# Fitting a minibinder to a putative Se/S carrier protein

A surface that mixes hydrocarbon, hydroxyl groups, exposed backbone and positive charge poses a chemical problem: a binder must cover it without leaving polar groups cut off from both water and a partner. The target here, a putative Se/S carrier protein-like domain-containing protein from Eubacteriales, spreads such a surface across helices, strands and loops. Every structure and binding effect described below is computed rather than measured.

Target sequence, possibly a single domain: MDYGVITFTSTYGAIYAQKVLRGVADVLTMPVLREISLGCGIAVRFQPEDLDAVRAALAASTLKPGEYAFYGVTGSGGALRAERLP

Starting minibinder, 92 residues: SEEDVEMFGEEAKLYIKITKSLINALRNGQKEAKIFPKDLTLNFIRFGKREILKFMKEDIKTATGEEAKRIIKIAKEGIKALNELEKELNAL

The two are predicted to dock like this:
């Protein structure tokens, strides 16, 4: 994957995740990609090499597993694809 | 609670921050503008305004008089800022 994206059920979750990931990985907030959801929301982008560290940090946080999801993103423009990660 | 009011403020600020970044990308022809073109940026602004109003209505139900005033002020300022950004976007 070219980068990872974390989606959240609420903006509160996205804000909290940014705080949890501070010092763990360089992350970027952005709108949820159209390829992931027809609606709008806030997502957190991270580098592929940080996946394990990001998973561990969120799992140790007070966020519950149902409050966030991971996607791998590949390509750009019309070839952009997003794949839900386990 | 005081923590809930503070978090609402952070939420409103986050919509504004992301919107400014998207408008900047559109104005400067950056790669992000192909992912989030003008129509998706407009949808995000509208989403942000709806979410601010939704949370204001919900938080006021359990707020003290002082907390309610602060919540209303945060919502008004946030929506005003997003309205101004919408005008900037439409001018592109």
């Amino acid at each position: 994957m070219d980068y990872g994206v974390i989606t959240f059920t609420s903006t509160y979750g996205a804000i909290y995740a940014q705080k949890v990931l501070r010092g763990v990985a360089d992350v970027l907030t952005m709108p949820v990609l159209r390829e992931i959801s027809l609606g709008c929301g806030i997502a957190v982008r991270f580098q592929p090499e940080d996946l394990d560290a990001v998973r561990a940090a969120l799992a140790a946080s007070t966020l519950k597993p149902g409050e966030y999801a991971f996607y791998g993103v590949t390509g750009s423009g019309g070839a952009l694809r997003a794949e839900r990660l386990p | 609670s005081e923590e809930d009011v503070e978090m609402f403020g952070e939420e409103a600020k986050l919509y504004i921050k992301i919107t400014k970044s998207l408008i900047n990308a559109l104005r400067n022809g950056q790669k992000e503008a192909k992912i989030f073109p003008k129509d998706l940026t407009l949808n995000f602004i509208r989403f942000g305004k709806r979410e601010i109003l939704k949370f204001m209505k919900e938080d006021i139900k359990t707020a003290t008089g002082e907390e309610a005033k602060r919540i209303i002020k945060i919502a008004k300022e946030g929506i005003k800022a997003l309205n101004e950004l919408e005008k900037e976007l439409n001018a592109l």

Each variant is made from the parent, the best design so far, and compared with it. All replacements are in the binder, and they carry forward only when a variant becomes the new parent.

## E10L/F36L

Binder Glu10 forms a salt bridge with target Lys19, while the binder's loop residue Phe36 rests against target Pro31 and Leu33. What happens when both become leucine?

Prediction: The variant is far inferior by the score and has no reliable pose. A charge pair and an aromatic ring go together, so their effects cannot be separated here.

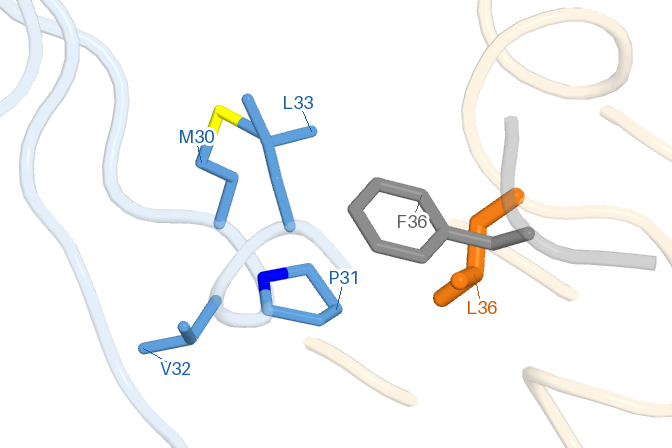
F36L beside target Met30, Pro31, Val32 and Leu33, with the old side chain gray, the new one orange and target residues blue. Throughout, dashed lines are the polar contacts of just the one model drawn; some don't hold up in repeat predictions, and the text doesn't count them.

## F36L

What if only Phe36, the ring against target Pro31 and Leu33, becomes leucine?

Prediction: Predicted binding is reduced, and the binder's placement is uncertain. Leucine is also nonpolar, so the broad, flat shape of the ring probably matters.

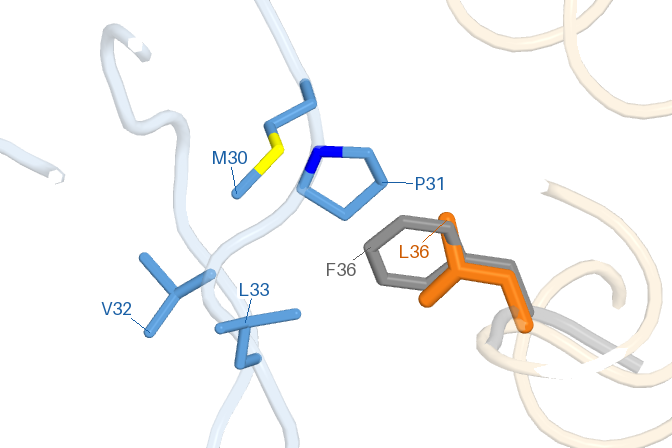
F36L overlaid on the parent's pose, near target Met30, Pro31, Val32 and Leu33.

## Y15S/L22N

In binder helix 1, Tyr15 hydrogen-bonds to target Thr11 and lies against it and Ile42, while Leu22 touches target Pro31. How do smaller polar residues fare?

Prediction: The predicted loss is large, with no dependable pose. Both replacements remove nonpolar surface from the interface, and either could be responsible.

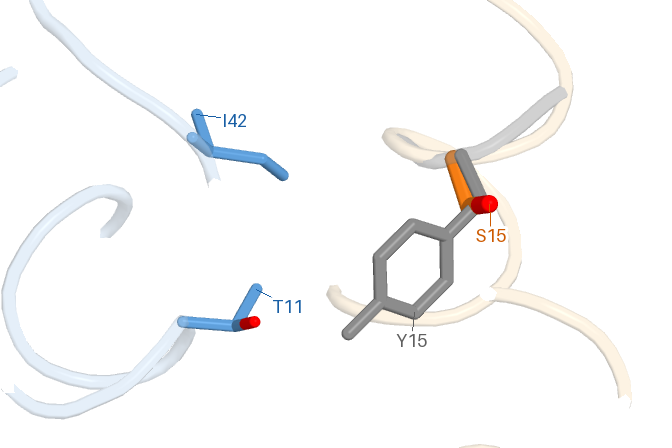
Y15S superimposed on the parent's pose, with target Thr11 and Ile42.

## K31E

Lys31, in binder helix 2, has no consistent contact with the target. What does reversing its charge do?

Prediction: Predicted binding is improved, and this variant becomes the parent. Binder Glu31 also lacks a steady partner, and binder Leu14 loses its contact with target Ile42. The contacts do not explain the gain.

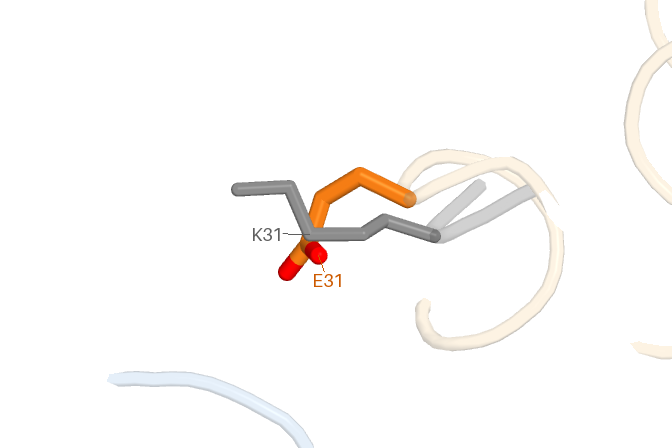
K31E, with no target residue near enough to be drawn.

## L22F/F44V

Binder Leu22 meets target Pro31, and Phe44, in binder helix 3, covers target Pro31 and Ile42. What follows when the first grows and the second shrinks?

Prediction: Predicted binding is greatly reduced, and the complex is not modelled with confidence. Crowding at position 22, a gap at position 44, or both could account for this.

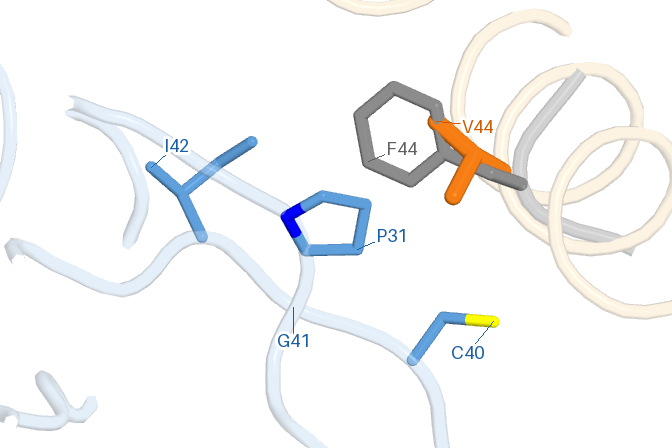
F44V overlaid on the parent's pose, with target Pro31, Cys40, Gly41 and Ile42.

## Y15T

Binder Tyr15 gives target Thr11 a hydrogen bond and packs against target Thr11 and Ile42. How does threonine, which also has a hydroxyl, compare?

Prediction: This single replacement brings a large predicted loss and no trustworthy pose. Threonine probably lacks the reach and surface of tyrosine, and its branched side chain is less suited to a helix.

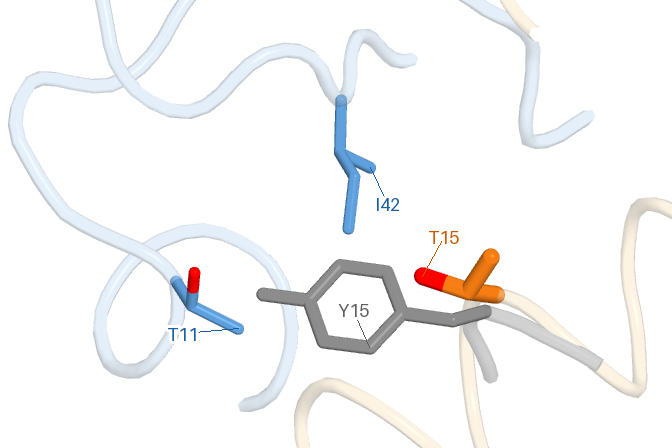
Y15T beside target Thr11 and Ile42.

## F36S/L40S/F44H

Binder Phe36 touches target Pro31 and Leu33, binder Leu40 lies along target Arg34, and binder Phe44 meets target Pro31 and Ile42. What if all three turn polar?

Prediction: By the score the variant is far inferior, and no clear pose emerges. Losing nonpolar cover around target Pro31 is a likely cause, though no one replacement is isolated.

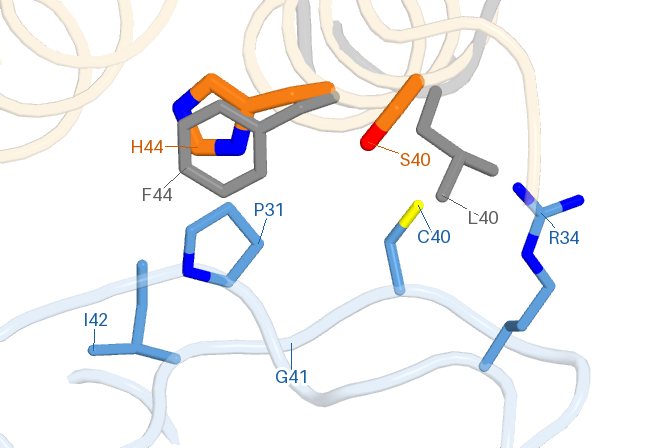
F44H and L40S laid onto the parent's pose, with target Pro31, Arg34, Cys40, Gly41 and Ile42.

## Y15N/F36I

Binder Tyr15 engages target Thr11 and Ile42, and binder Phe36 engages target Pro31 and Leu33. What comes of exchanging their rings for an amide and a branched hydrocarbon?

Prediction: A large predicted loss follows, without a settled pose. This agrees with the single replacements at these positions, which suggest that each ring contributes.

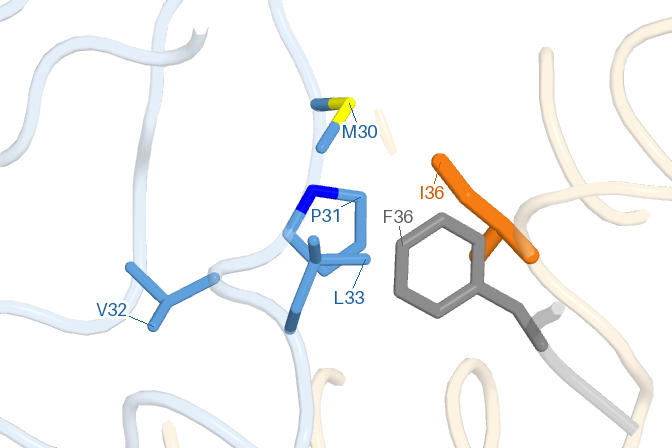
F36I beside target Met30, Pro31, Val32 and Leu33.

## E10L

Binder Glu10 pairs with the positive charge of target Lys19. What does leucine do here when binder Phe36 stays in place?

Prediction: The variant is superior by the score and becomes the parent. Leu10 gives up the salt bridge and packs against target Ile15. An exposed charge pair may be worth little in water, so a nonpolar contact could outweigh it. The result also points toward F36L as the liability in E10L/F36L, although the two effects do not simply add.

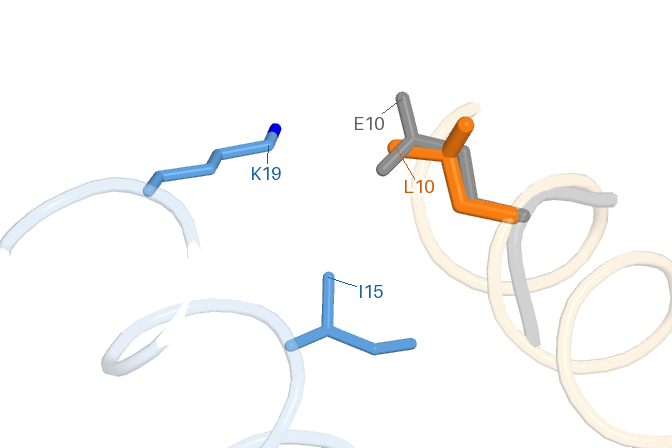
E10L with target Ile15 and Lys19.

## F47G/F55D

In binder helix 3, Phe47 lies against target Cys40 and Gly41, while Phe55 has no regular target contact. What happens with glycine and aspartate in their places?

Prediction: There is a predicted gain, and both replacements carry forward. Gly47 only grazes target Cys40, while Asp55 rests against target Tyr12. Binder Glu11 now also touches that tyrosine, binder Asp59 hydrogen-bonds to it, and binder Leu14 regains target Ile42. Removing bulk may let the helices settle differently, but neither replacement can take the credit alone.

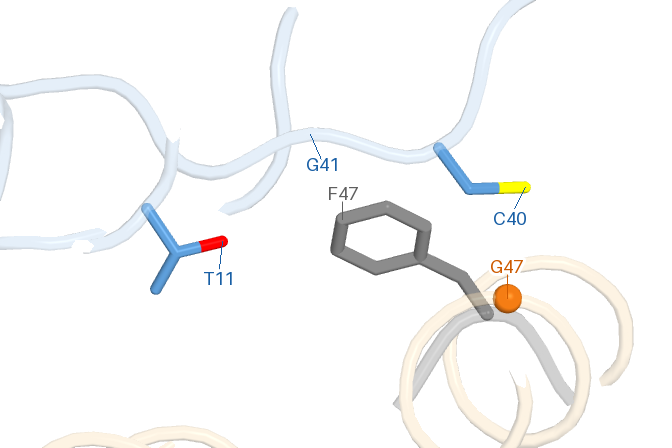
F47G with target Thr11, Cys40 and Gly41.

## F44D

Binder Phe44 sits against target Pro31 and Ile42. How does aspartate fare in place of this phenylalanine?

Prediction: Predicted binding is sharply reduced, and no reliable pose remains. These nonpolar target side chains offer a carboxylate nothing in exchange for its water. Lost packing probably matters too, since the variants with valine or histidine here also fare poorly.

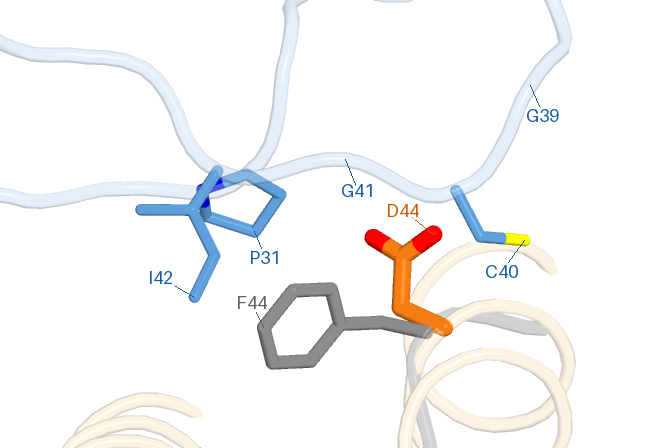
F44D overlaid on the parent's pose, with target Pro31, Gly39, Cys40, Gly41 and Ile42.

## M7V/F8V

Binder Met7 contacts target Tyr12 and Ile15, while binder Phe8 just brushes that tyrosine. What if both become valine?

Prediction: Predicted binding is essentially unchanged, so the parent stays. Each valine keeps its predecessor's contacts, and the backbone of binder Lys34 gains a hydrogen bond to target Arg34. Large side chains seem unnecessary at these two positions.

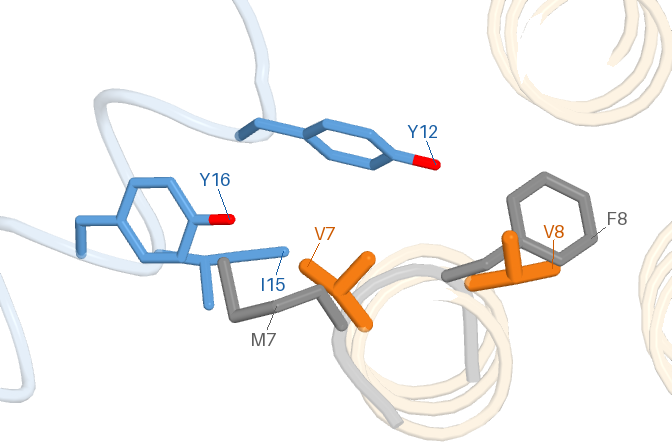
M7V and F8V with target Tyr12, Ile15 and Tyr16.

## L14F/K34A/L40F

In the parent, binder Leu14 touches target Ile15, Thr29 and Ile42, binder Lys34 meets target Gly77, and binder Leu40 meets target Arg34. What results from adding two rings and trimming the lysine?

Prediction: The variant is inferior by the score. Phe14 trades target Ile42 for Gln18, Ala34 still touches target Gly77, and Phe40 reaches target Pro31 as well as Arg34. Hydrogen bonds disappear between binder Tyr15 and target Thr11, and between binder Glu31 and the backbone of target Gly77. The added bulk may push these partners out of alignment.

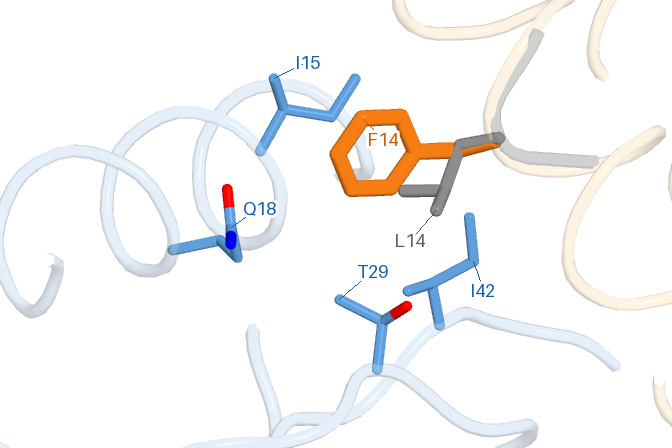
L14F with target Ile15, Gln18, Thr29 and Ile42.

## I18M/F36Y/D59H

Binder Ile18 nestles among target Thr29, Met30, Pro31 and Ile42. Binder Phe36 touches target Met30, Pro31 and Leu33, and binder Asp59 hydrogen-bonds to target Tyr12. How do methionine, tyrosine and histidine compare?

Prediction: Together they give a predicted loss. Met18 and His59 keep the same partners, while Tyr36 leaves target Met30 and hydrogen-bonds to the backbone of target Pro31. Binder Glu31 loses its bond to target Gly77. That loss or methionine's flexibility could contribute, but the contacts identify no clear cause.

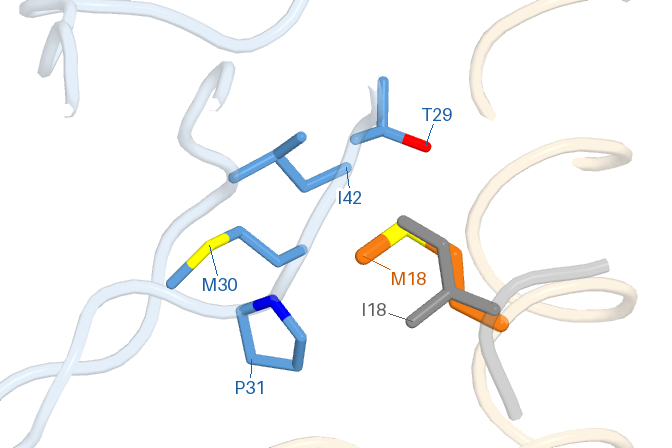
I18M with target Thr29, Met30, Pro31 and Ile42.

## L14N/I18M/F36W

Binder Leu14 and Ile18 both touch target Thr29 and Ile42, among other residues, and binder Phe36 covers target Met30, Pro31 and Leu33. What do an amide, a flexible chain and a larger ring do here?

Prediction: The predicted loss is large, and the binder cannot be placed with confidence. Asparagine may be too polar for its surroundings, or tryptophan too large, and methionine may also contribute.

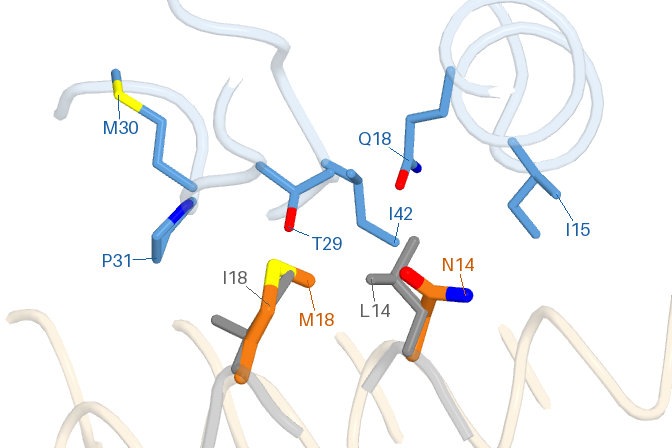
I18M and L14N with target Ile15, Gln18, Thr29, Met30, Pro31 and Ile42.

## E51P

Glu51, in binder helix 3, makes only glancing contact with target Thr11. What is the effect of proline?

Prediction: Predicted binding is reduced. Pro51 has no lasting target contact. Proline lacks the backbone amide hydrogen that a helix uses, so it may also distort the helix carrying binder Phe44 and Asp59.

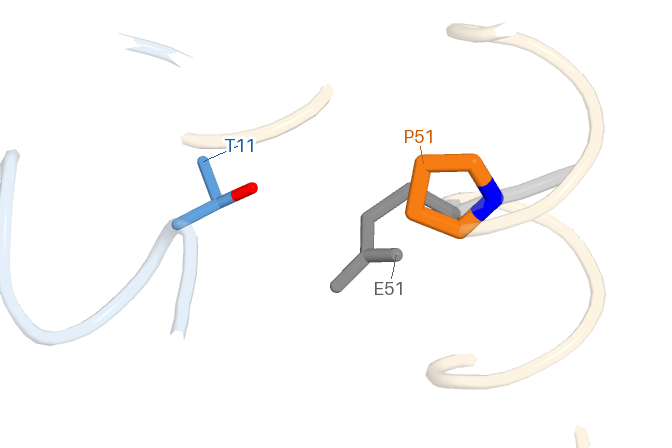
E51P beside target Thr11.

## L40D

Binder Leu40 lies along target Arg34. What if a negative charge takes its place?

Prediction: Predicted binding is about unchanged, and the parent is kept. Asp40 forms a salt bridge with target Arg34. Arginine offers both a hydrocarbon stem and a charged tip, so the two kinds of contact may be of similar value.

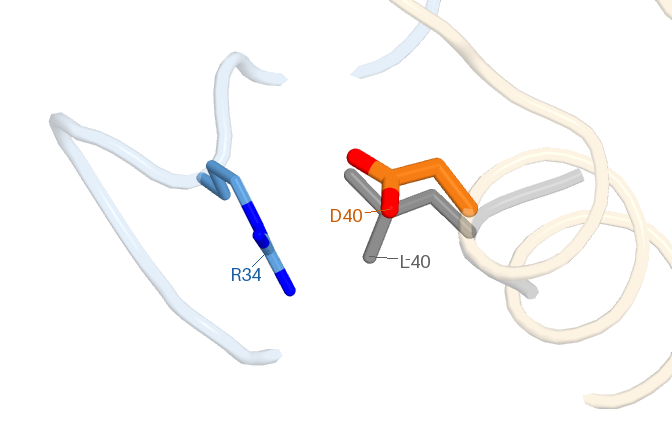
L40D beside target Arg34.

## F8L/L10E/F36Y

Binder Phe8 skims target Tyr12, binder Leu10 touches target Ile15, and binder Phe36 meets target Met30, Pro31 and Leu33. What happens when the first shrinks, the second returns to glutamate and the third gains a hydroxyl?

Prediction: The variant is superior by the score and becomes the parent. Leu8 still skims target Tyr12, and Glu10 touches target Ile15 without its former salt bridge. Tyr36 packs against target Pro31 and Leu33 and hydrogen-bonds to that proline's backbone. Further hydrogen bonds join the backbone of binder Lys34 to target Arg34, and binder Glu51 to the side chain and backbone of target Thr11. Tyr36 plausibly helps, but it is never tested alone and also appears in an inferior variant.

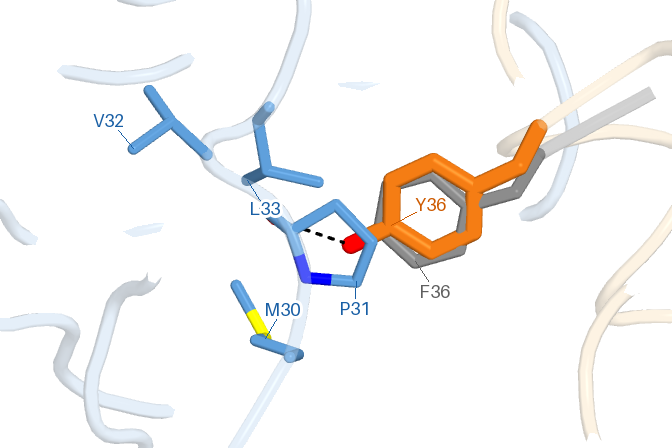
F36Y with target Met30, Pro31, Val32 and Leu33.

## L22E

Binder Leu22 rests on target Pro31. How does glutamate fare there?

Prediction: Predicted binding is greatly reduced. Glu22 still touches the proline, but binder Lys34 loses its backbone bond to target Arg34 and its contact with target Gly77, and binder Ile35 parts from target Leu80. A charge beside the nonpolar ring probably disturbs the seating of binder helix 2.

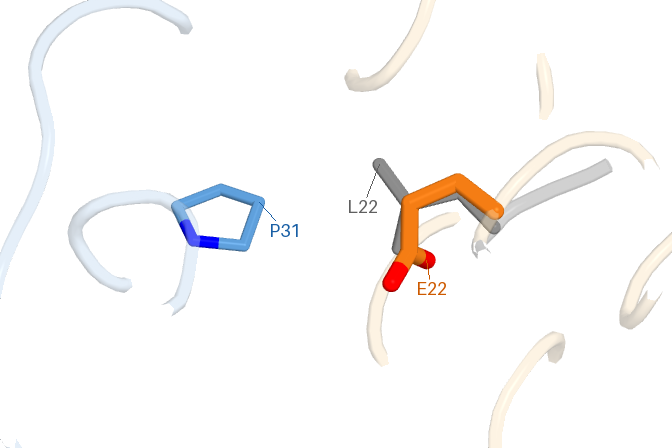
L22E beside target Pro31.

## The final design: F8L/K31E/F36Y/F47G/F55D

The best design overall is the F8L/L10E/F36Y variant, which is far superior to the start by the score. It inherits K31E and F47G/F55D, and position 10 is back to its starting glutamate.

Final sequence: SEEDVEMLGEEAKLYIKITKSLINALRNGQEEAKIYPKDLTLNFIRGGKREILKDMKEDIKTATGEEAKRIIKIAKEGIKALNELEKELNAL

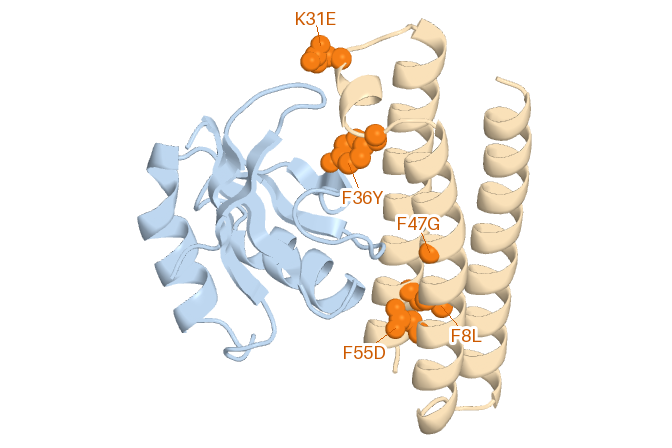
The whole final complex, with the target pale blue, the binder pale orange and side chains that differ from the start as orange spheres.

## What this target wants from a binder

The predictions favor a closely fitted nonpolar core over target Pro31 and Ile42, supplied by binder Leu14, Ile18, Leu22 and Phe44. Beside it they favor tyrosine at binder position 15, which both packs and hydrogen-bonds to target Thr11, and phenylalanine or tyrosine at position 36, against target Pro31 and Leu33.

Around that core, the best model has polar partners: binder Glu51 for target Thr11, binder Asp59 for target Tyr12, binder Glu31 for the backbone of target Gly77, and the backbone of binder Lys34 and Ile35 for target Arg34. Binder positions 7, 8, 10 and 40 accept more than one kind of side chain, and Gly47 with Asp55 is favored over a pair of phenylalanines.

The predictions disfavor charge at binder positions 22 and 44, removal of the ring at 15 or 36, and proline at 51 in helix 3. Replacements at 14 and 18 also call for caution, although that evidence comes only from variants with several changes.